# Shaping a nanobody against a DUF4398 protein

The starting design was a 123-residue nanobody set against a helical face of a DUF4398 domain-containing protein from a Desulfobacteraceae bacterium. All structures and binding effects here were computed, not measured.

Target: MLKEKTIRKFIGISVLTLSLLSGACASGTPPVAKISDVENAIVRARESTAMTYAPLDLKFAEEKLKEAKSLVAQKDYLSASQLLDEALIDAKLAEAKSRSEREKMQTAEMRESIDQMRKEIERKSQGQ

Starting binder: QVQLVESGGGLVQAGGSLRLSCAASGFTISLNPSGWYRQAPGKEREFVAAISSSGRYIYYADSVKGRFTISRDNAKNTVYLQMNSLKPEDTAVYYCAVRRRTPGNPYYGRYYWGQGTQVTVSS

This is the structural model for those sequences.
Amino acid sequence: MLKEKTIRKFIGISVLTLSLLSGACASGTPPVAKISDVENAIVRARESTAMTYAPLDLKFAEEKLKEAKSLVAQKDYLSASQLLDEALIDAKLAEAKSRSEREKMQTAEMRESIDQMRKEIERKSQGQ
Amino acid sequence: QVQLVESGGGLVQAGGSLRLSCAASGFTISLNPSGWYRQAPGKEREFVAAISSSGRYIYYADSVKGRFTISRDNAKNTVYLQMNSLKPEDTAVYYCAVRRRTPGNPYYGRYYWGQGTQVTVSS
Repeated sequence: MLKEKTIRKFIGISVLTLSLLSGACASGTPPVAKISDVENAIVRARESTAMTYAPLDLKFAEEKLKEAKSLVAQKDYLSASQLLDEALIDAKLAEAKSRSEREKMQTAEMRESIDQMRKEIERKSQGQ
Repeated sequence: QVQLVESGGGLVQAGGSLRLSCAASGFTISLNPSGWYRQAPGKEREFVAAISSSGRYIYYADSVKGRFTISRDNAKNTVYLQMNSLKPEDTAVYYCAVRRRTPGNPYYGRYYWGQGTQVTVSS
């Protein structure tokens, strides 16, 4: 009798504390700063020509941002915040990969230009 | 040898359906994000659909939502694009794209593109 009442009180306390924690999470604020961070990262990725060099990573970032804004409109701020974290990673990956590929291409073009200049100098020195 | 081979294109009447396939060889497609792009004559290549490596995230261009479905069969190492309710404006060369994950460097991977398959939708 006494042990059974104690167990029921303990179970009731555990259920109540879980409900309070859930309620506190549901009353969060919109992740406005994260939205701004993702938007800025996408701009930087596009300025690095990620549409050319990292199109899938850029697209995932853009679509996750769009989906997260929809979740904010539904007041699901926890899901929106988690999706914005993922979008930020995708946008930063798109920027980093695009900068690396652009630098590789610019270096290759510079080497080709130097090679052509060297051949031109060699050709002129033979004319003497 | 890493290769992507598209198939399933052709000529179809408006309102019809086609299923495009992109078979990968030389790497495992299930570890890598994949997508479809298309290019009409005189236009830039545009996004159609993408599926994440896990399959959890699937996205479509607004112009194809509700009509096109991207899917993946990991056992066949193949990505699909089911195209329903086709319109003349869907006419383009369709390209499969996959970002291959570089072992030991998750931040760097090479993009692979197929040769493209022609889809022509007549009115």

Numbering runs sequentially along each chain, not by an antibody scheme.

The binder's Pro33 in CDR1 and Ala50, Ser52 and Tyr59 in CDR2 surrounded target Phe60. Its framework residues Tyr37 and Trp113 rested on target Pro55, while Arg99 and Tyr111 in CDR3 engaged target Asp57. Each mutant was built from and compared with the best design so far, called the parent.

## 1. G35N/Y57L

Binder Gly35 grazed target Leu56, while Tyr57 lay against target Lys64, Leu83 and Glu86, hydrogen-bonding to the last. G35N/Y57L was expected to lower affinity sharply, and the parent stayed.

No reliable pose emerged. Leucine cannot make tyrosine's hydrogen bond, and asparagine adds bulk where there was no side chain, so either replacement could have been responsible.

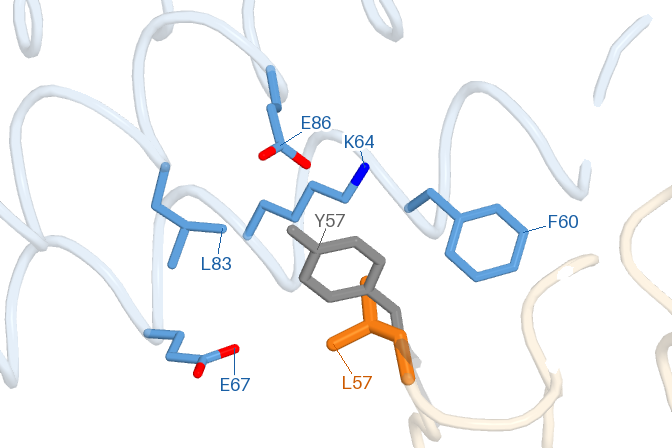
Y57L laid onto the parent's pose, with the old side chain gray, the new one orange, and target Phe60, Lys64, Glu67, Leu83 and Glu86 blue. Each close-up shows one of several predicted models, with close polar atoms joined by dashes; the text counts only contacts that most of the models share.

## 2. S34P/Y57N/Y59I/Y107D

Alongside Tyr57, this mutant replaced binder Tyr59, which touched target Phe60, Glu63 and Lys64 and hydrogen-bonded to Glu67. Binder Ser34 and Tyr107 skimmed target Leu56 and Leu93, respectively. Per the model, the set probably lowered affinity, and it was dropped.

The binder could not be placed with confidence. Losing aromatic surface in CDR2 was one plausible cause, and proline's backbone restrictions another.

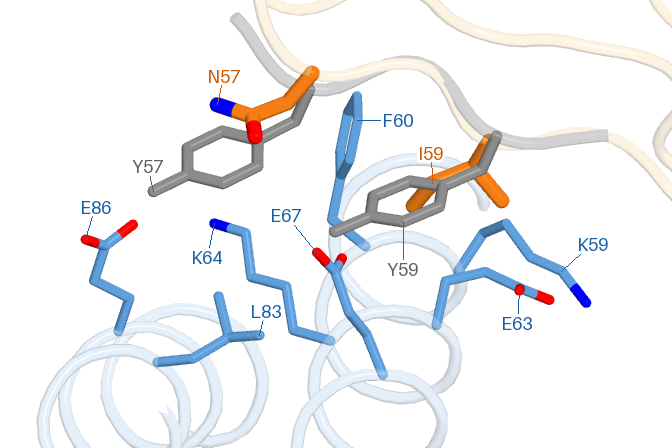
Y57N/Y59I on the parent's pose, near target Phe60, Glu63, Lys64, Glu67 and Glu86.

## 3. G35L/I51L

Binder Gly35 and Ile51 made glancing contact with target Leu56 and Phe60, respectively. The G35L/I51L variant was predicted to bind far worse and was discarded.

It had no dependable pose. A second large loss involving Gly35 suggested limited room there, though neither mutant changed it alone.

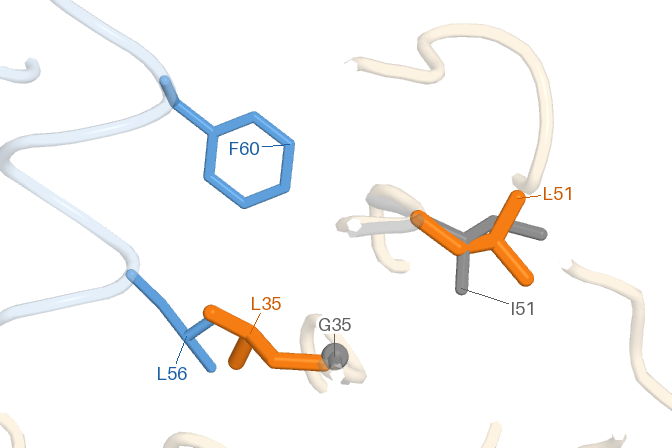
G35L/I51L on the parent's pose, beside target Leu56 and Phe60.

## 4. S53G

Ser53, in the binder's CDR2, had no stable contact with the target. Introduced into this binder, S53G was a predicted improvement for binding and gave the new parent.

Gly53 made no steady contact either, and binder Pro33 eased away from target Phe60. The contacts did not explain the gain, though glycine may have relaxed the turn.

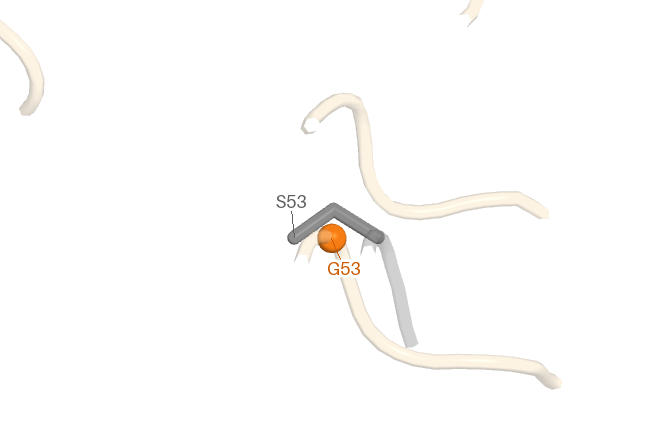
S53G, with no target residue near enough to draw.

## 5. L31G/R110K

Binder Leu31 in CDR1 had no lasting target contact, and Arg110 in CDR3 only brushed target Lys97. The prediction marked L31G/R110K as affinity-enhancing, and both replacements were carried forward.

Neither position gained contacts, but binder Tyr107 now rested on target Ala96. CDR3 may have settled differently in response to either replacement.

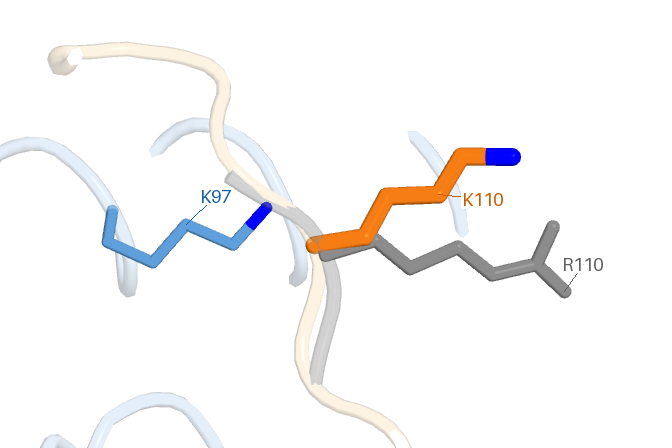
R110K beside target Lys97.

## 6. P33N/Y57R/T102S/Y111D

Binder Pro33 now only grazed target Leu56 and Phe60, while Tyr57 touched target Phe60, Lys64, Leu83 and Glu86. In CDR3, Thr102 had no steady partner, and Tyr111 covered target Ala54, Pro55, Leu56 and Lys97, hydrogen-bonding to Leu56 and Asp57. Together, the replacements were expected to raise affinity, and this mutant became the parent.

Asn33 sat against target Leu56 and Phe60. Arg57 formed a salt bridge with target Glu67, despite the nearby positive Lys64. Asp111 paired backbones with target Tyr53 and bridged to Lys97, though close to the negative Asp57. Ser102 stayed unengaged, while binder Arg100 and Tyr108 reached target Lys97 and Lys104, respectively. The new charge pairs may have outweighed lost contacts around target Glu86, but no single replacement could be credited.

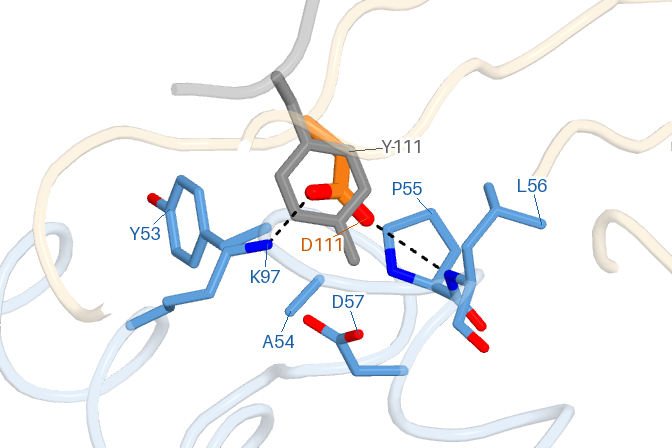
Y111D among target Tyr53, Ala54, Pro55, Leu56, Asp57 and Lys97.

## 7. S34Y/S52L/A97D/G109Q

Binder Ser52 sat against target Phe60. The others made light contact: Ser34 with target Leu56, Ala97 with target Pro55 and Leu56, and Gly109 with target Lys97, Glu101 and Lys104. Per the model, the combination probably cut affinity steeply, so the parent stood.

No convincing pose was found. Leucine may have crowded target Phe60, although the other replacements also added bulk or charge.

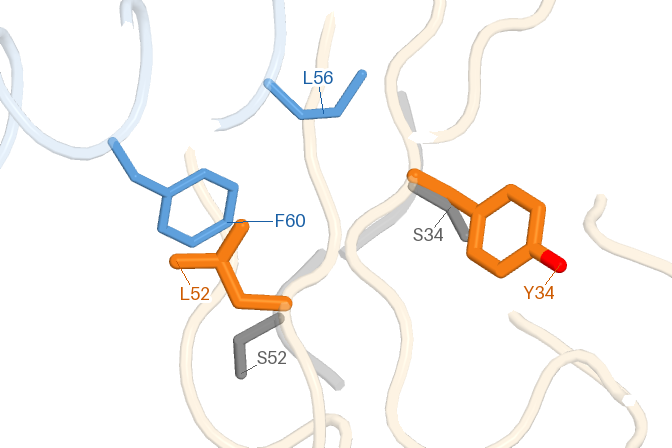
S34Y/S52L on the parent's pose, with target Leu56 and Phe60.

## 8. S34A/R100E

Binder Ser34 skimmed target Leu56, and the backbone of Arg100 in CDR3 hydrogen-bonded to target Lys97. The S34A/R100E variant probably bound worse, by the prediction, and was not kept.

Ala34 preserved the light touch, but Glu100 had no steady contact. Binder Arg99 came near the like-charged target Lys97, and binder Trp113 lost its hydrogen bond to target Thr52. The charge reversal may have unsettled this version of CDR3.

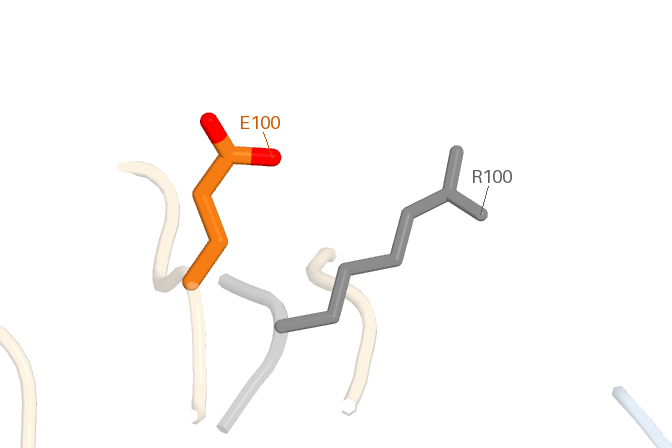
R100E, with no target residue close enough to show.

## 9. S34A/G104N

Binder Ser34 lay at the edge of target Leu56, while Gly104 in CDR3 had no regular partner. S34A/G104N was a neutral change for modelled binding, and the parent remained.

Both positions behaved as before. Binder Tyr108 stopped packing against target Lys104, apparently at little cost.

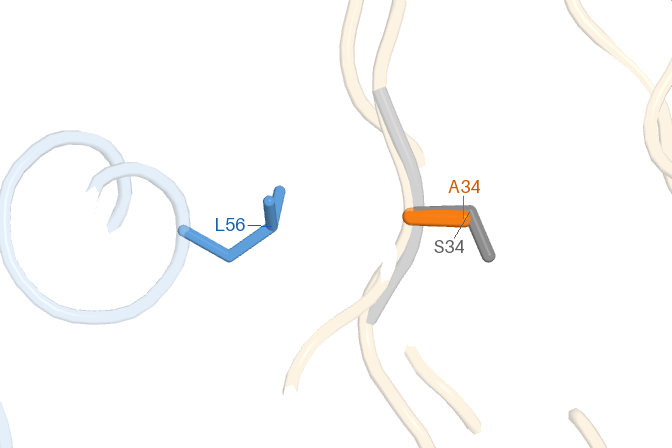
S34A next to target Leu56.

## 10. R56S

Arg56, in the binder's CDR2, had lost a salt bridge to target Glu86 in mutant 6 and now lacked stable contact. R56S was computed to be affinity-preserving but was not adopted.

Ser56 was equally unengaged, suggesting that this charge was dispensable.

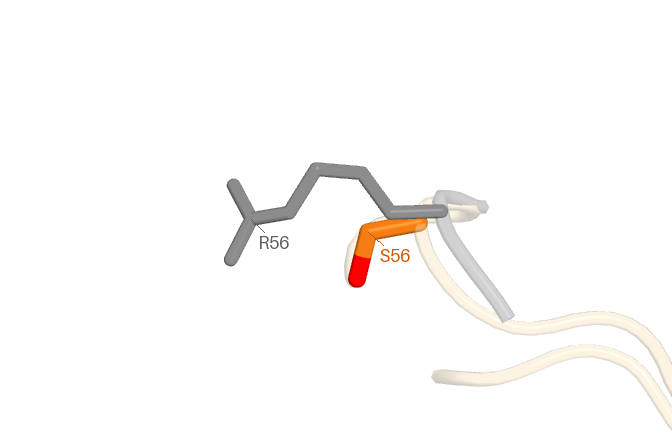
R56S, with no target residue within drawing range.

## 11. Y59N/A97S/Y107L/K110I

Binder Tyr59 engaged target Phe60, Glu63 and Glu67, and Ala97 brushed target Pro55 and Leu56. Binder Tyr107 covered target Leu93 and Ala96, while Lys110 lay along target Tyr53 and Glu101. These replacements were expected to lower affinity greatly and were dropped.

The model gave no trustworthy pose. Changing packing residues in CDR2 and CDR3 together may have loosened both loops.

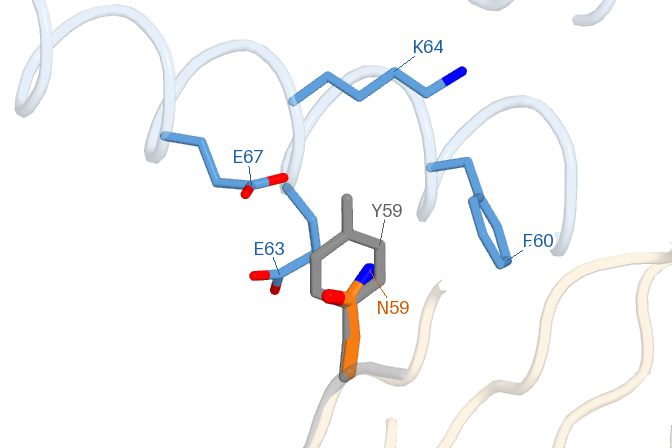
Y59N on the parent's pose, facing target Phe60, Glu63, Lys64 and Glu67.

## 12. S34A

Here binder Ser34, lightly touching target Leu56, was replaced alone. Per the model, S34A probably did not alter affinity, and the parent was retained.

Ala34 kept that contact, though binder Tyr108 again lost its packing against target Lys104. The serine hydroxyl seemed unnecessary, which pointed to R100E, alone or in combination, as the problem in mutant 8.

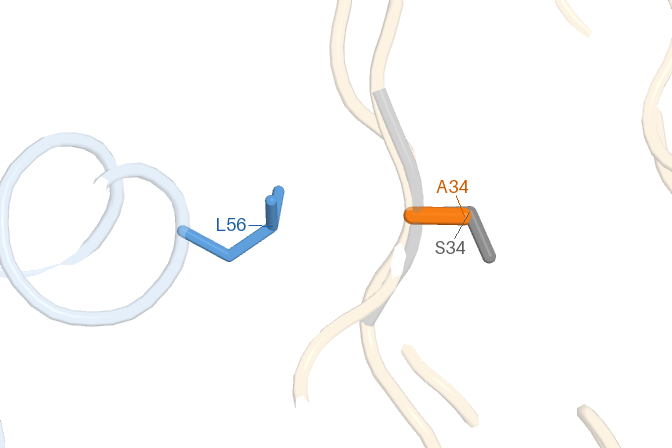
S34A with target Leu56.

## 13. S52R/Y107V

Binder Ser52 met target Phe60, and Tyr107 lay over target Leu93 and Ala96. The S52R/Y107V variant was predicted to bind much worse and was set aside.

Its placement was uncertain. Arginine may have been too large beside the target's ring, or valine too short to cover the hydrophobic patch.

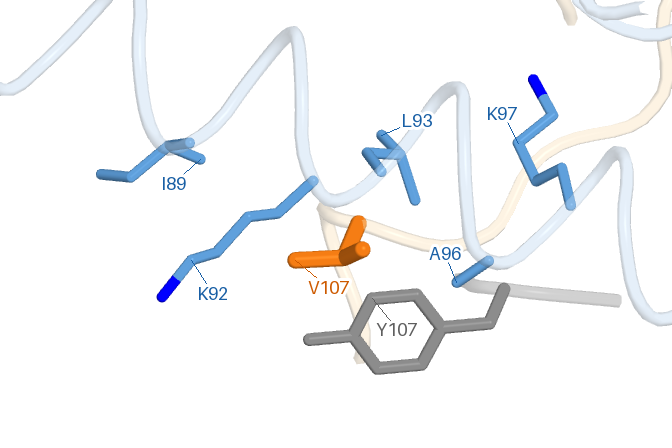
Y107V on the parent's pose, near target Ile89, Lys92, Leu93, Ala96 and Lys97.

## 14. R100E/D111Y

Binder Arg100 and Asp111 both bonded to target Lys97, and Asp111 also lay along target Tyr53 through Leu56. In this parent, R100E/D111Y was a neutral change for predicted binding and was not carried forward.

Glu100 disengaged again, but the restored Tyr111 packed against target Ala54, Pro55, Leu56 and Lys97 and hydrogen-bonded to Asp57. The backbone of binder Gly109 picked up target Lys97. Glutamate at 100 may have been easier to accommodate once the loop's other acid was gone.

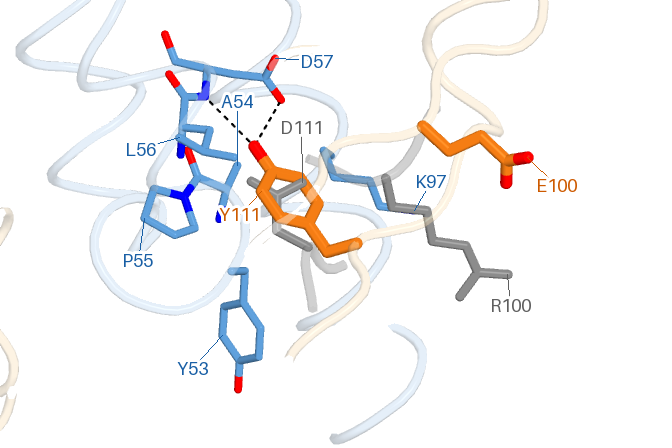
R100E/D111Y with target Tyr53, Ala54, Pro55, Leu56, Asp57 and Lys97.

## 15. K110E/D111Y

Binder Lys110 touched target Tyr53 and Glu101, while its neighbor Asp111 bridged to target Lys97. The model rated K110E/D111Y as affinity-preserving, leaving the parent in place.

Glu110 formed salt bridges with target Lys97 and Lys104 but sat near the like-charged Glu101. Tyr111 hydrogen-bonded to target Asp57 again, and binder Arg100 lost its backbone bond. Gains and losses plausibly cancelled.

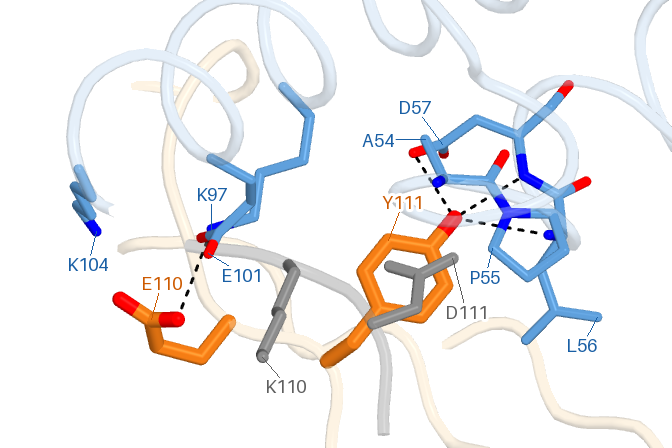
K110E/D111Y with target Pro55, Leu56, Asp57, Lys97, Glu101 and Lys104.

## 16. N33G/G35N/S52N/Y108F

Binder Asn33 and Ser52 flanked target Phe60, with Asn33 also touching target Leu56, which Gly35 grazed. Binder Tyr108 hydrogen-bonded to target Lys104. The set was expected to lower affinity severely and was rejected.

Asn35 packed against target Leu56, but Gly33 and Asn52 scarcely reached target Phe60. Phe108, lacking the hydroxyl, lost its contact, and binder Tyr37 lost its hydrogen bond to target Pro55. These losses likely added up.

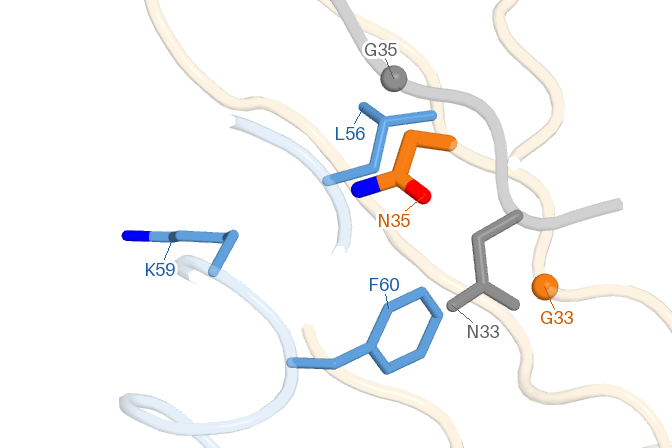
N33G/G35N beside target Leu56, Lys59 and Phe60.

## 17. S34G/S52L/Y59I/P106S

Binder Ser52 and Tyr59 both pressed on target Phe60. Binder Ser34 skimmed target Leu56, and Pro106 brushed target Leu93 and Lys97. Per the model, these replacements probably reduced affinity by a wide margin, and none was kept.

No secure pose resulted. Disruption of the pocket around target Phe60 was a reasonable guess, since two of its walls had changed.

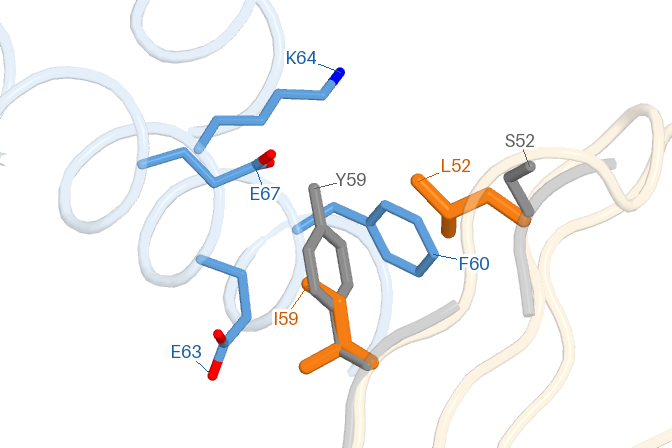
S52L/Y59I on the parent's pose, with target Phe60, Glu63, Lys64 and Glu67.

## 18. S52Y

This mutant changed only binder Ser52, the CDR2 residue against target Phe60. The S52Y variant probably bound far worse, according to the prediction, and the parent stayed.

The binder no longer docked convincingly. Stacking two aromatic rings can be favorable, but there was probably no room here. That reading fitted the large losses in mutants carrying leucine, arginine or asparagine at 52.

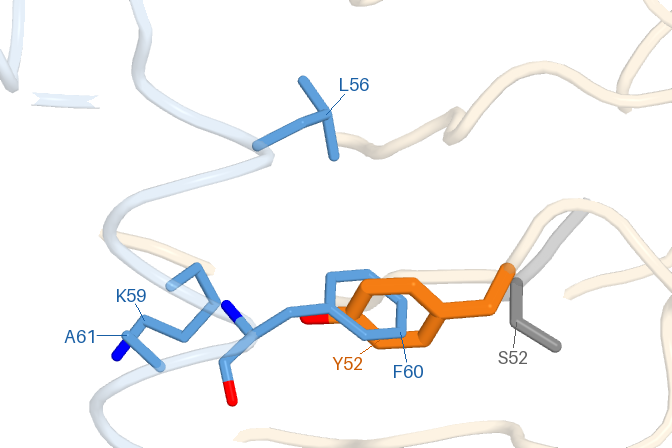
S52Y on the parent's pose, near target Leu56, Lys59, Phe60 and Ala61.

## The final design

The best design was mutant 6, carrying L31G/P33N/S53G/Y57R/T102S/R110K/Y111D. It was predicted to bind far better than the start, with a confidently modelled interface.

Final binder: QVQLVESGGGLVQAGGSLRLSCAASGFTISGNNSGWYRQAPGKEREFVAAISGSGRRIYYADSVKGRFTISRDNAKNTVYLQMNSLKPEDTAVYYCAVRRRSPGNPYYGKDYWGQGTQVTVSS

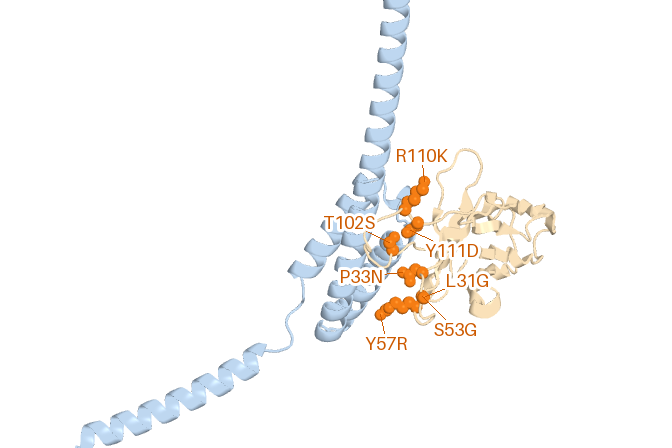
The final complex, with the target pale blue, the binder pale orange and side chains that differ from the start as orange spheres.

## What this target wants

The predictions favored a close fit around target Phe60, made by binder Asn33, small Ala50 and Ser52, and aromatic Tyr59. Framework aromatics supported it, with Tyr37 and Trp113 on target Pro55 and Phe47 on target Lys59. Binder Tyr107 covered target Leu93 and Ala96.

Around this core, the favored design paired binder Arg57 with target Glu67, Arg99 with target Asp57, and Asp111 with target Lys97. Tyrosine also served at 111, alongside glutamate at 100 or 110. Glycine was preferred to serine at binder position 53, despite making no steady contact.

The clearest thing to avoid was bulk at binder position 52. Enlarging Gly35 or replacing Tyr59 or Tyr107 in the binder also always accompanied weaker predicted binding, though only ever tested with other changes. Overall, the predictions favored keeping those small residues small and those tyrosines in place, with complementary charges around them.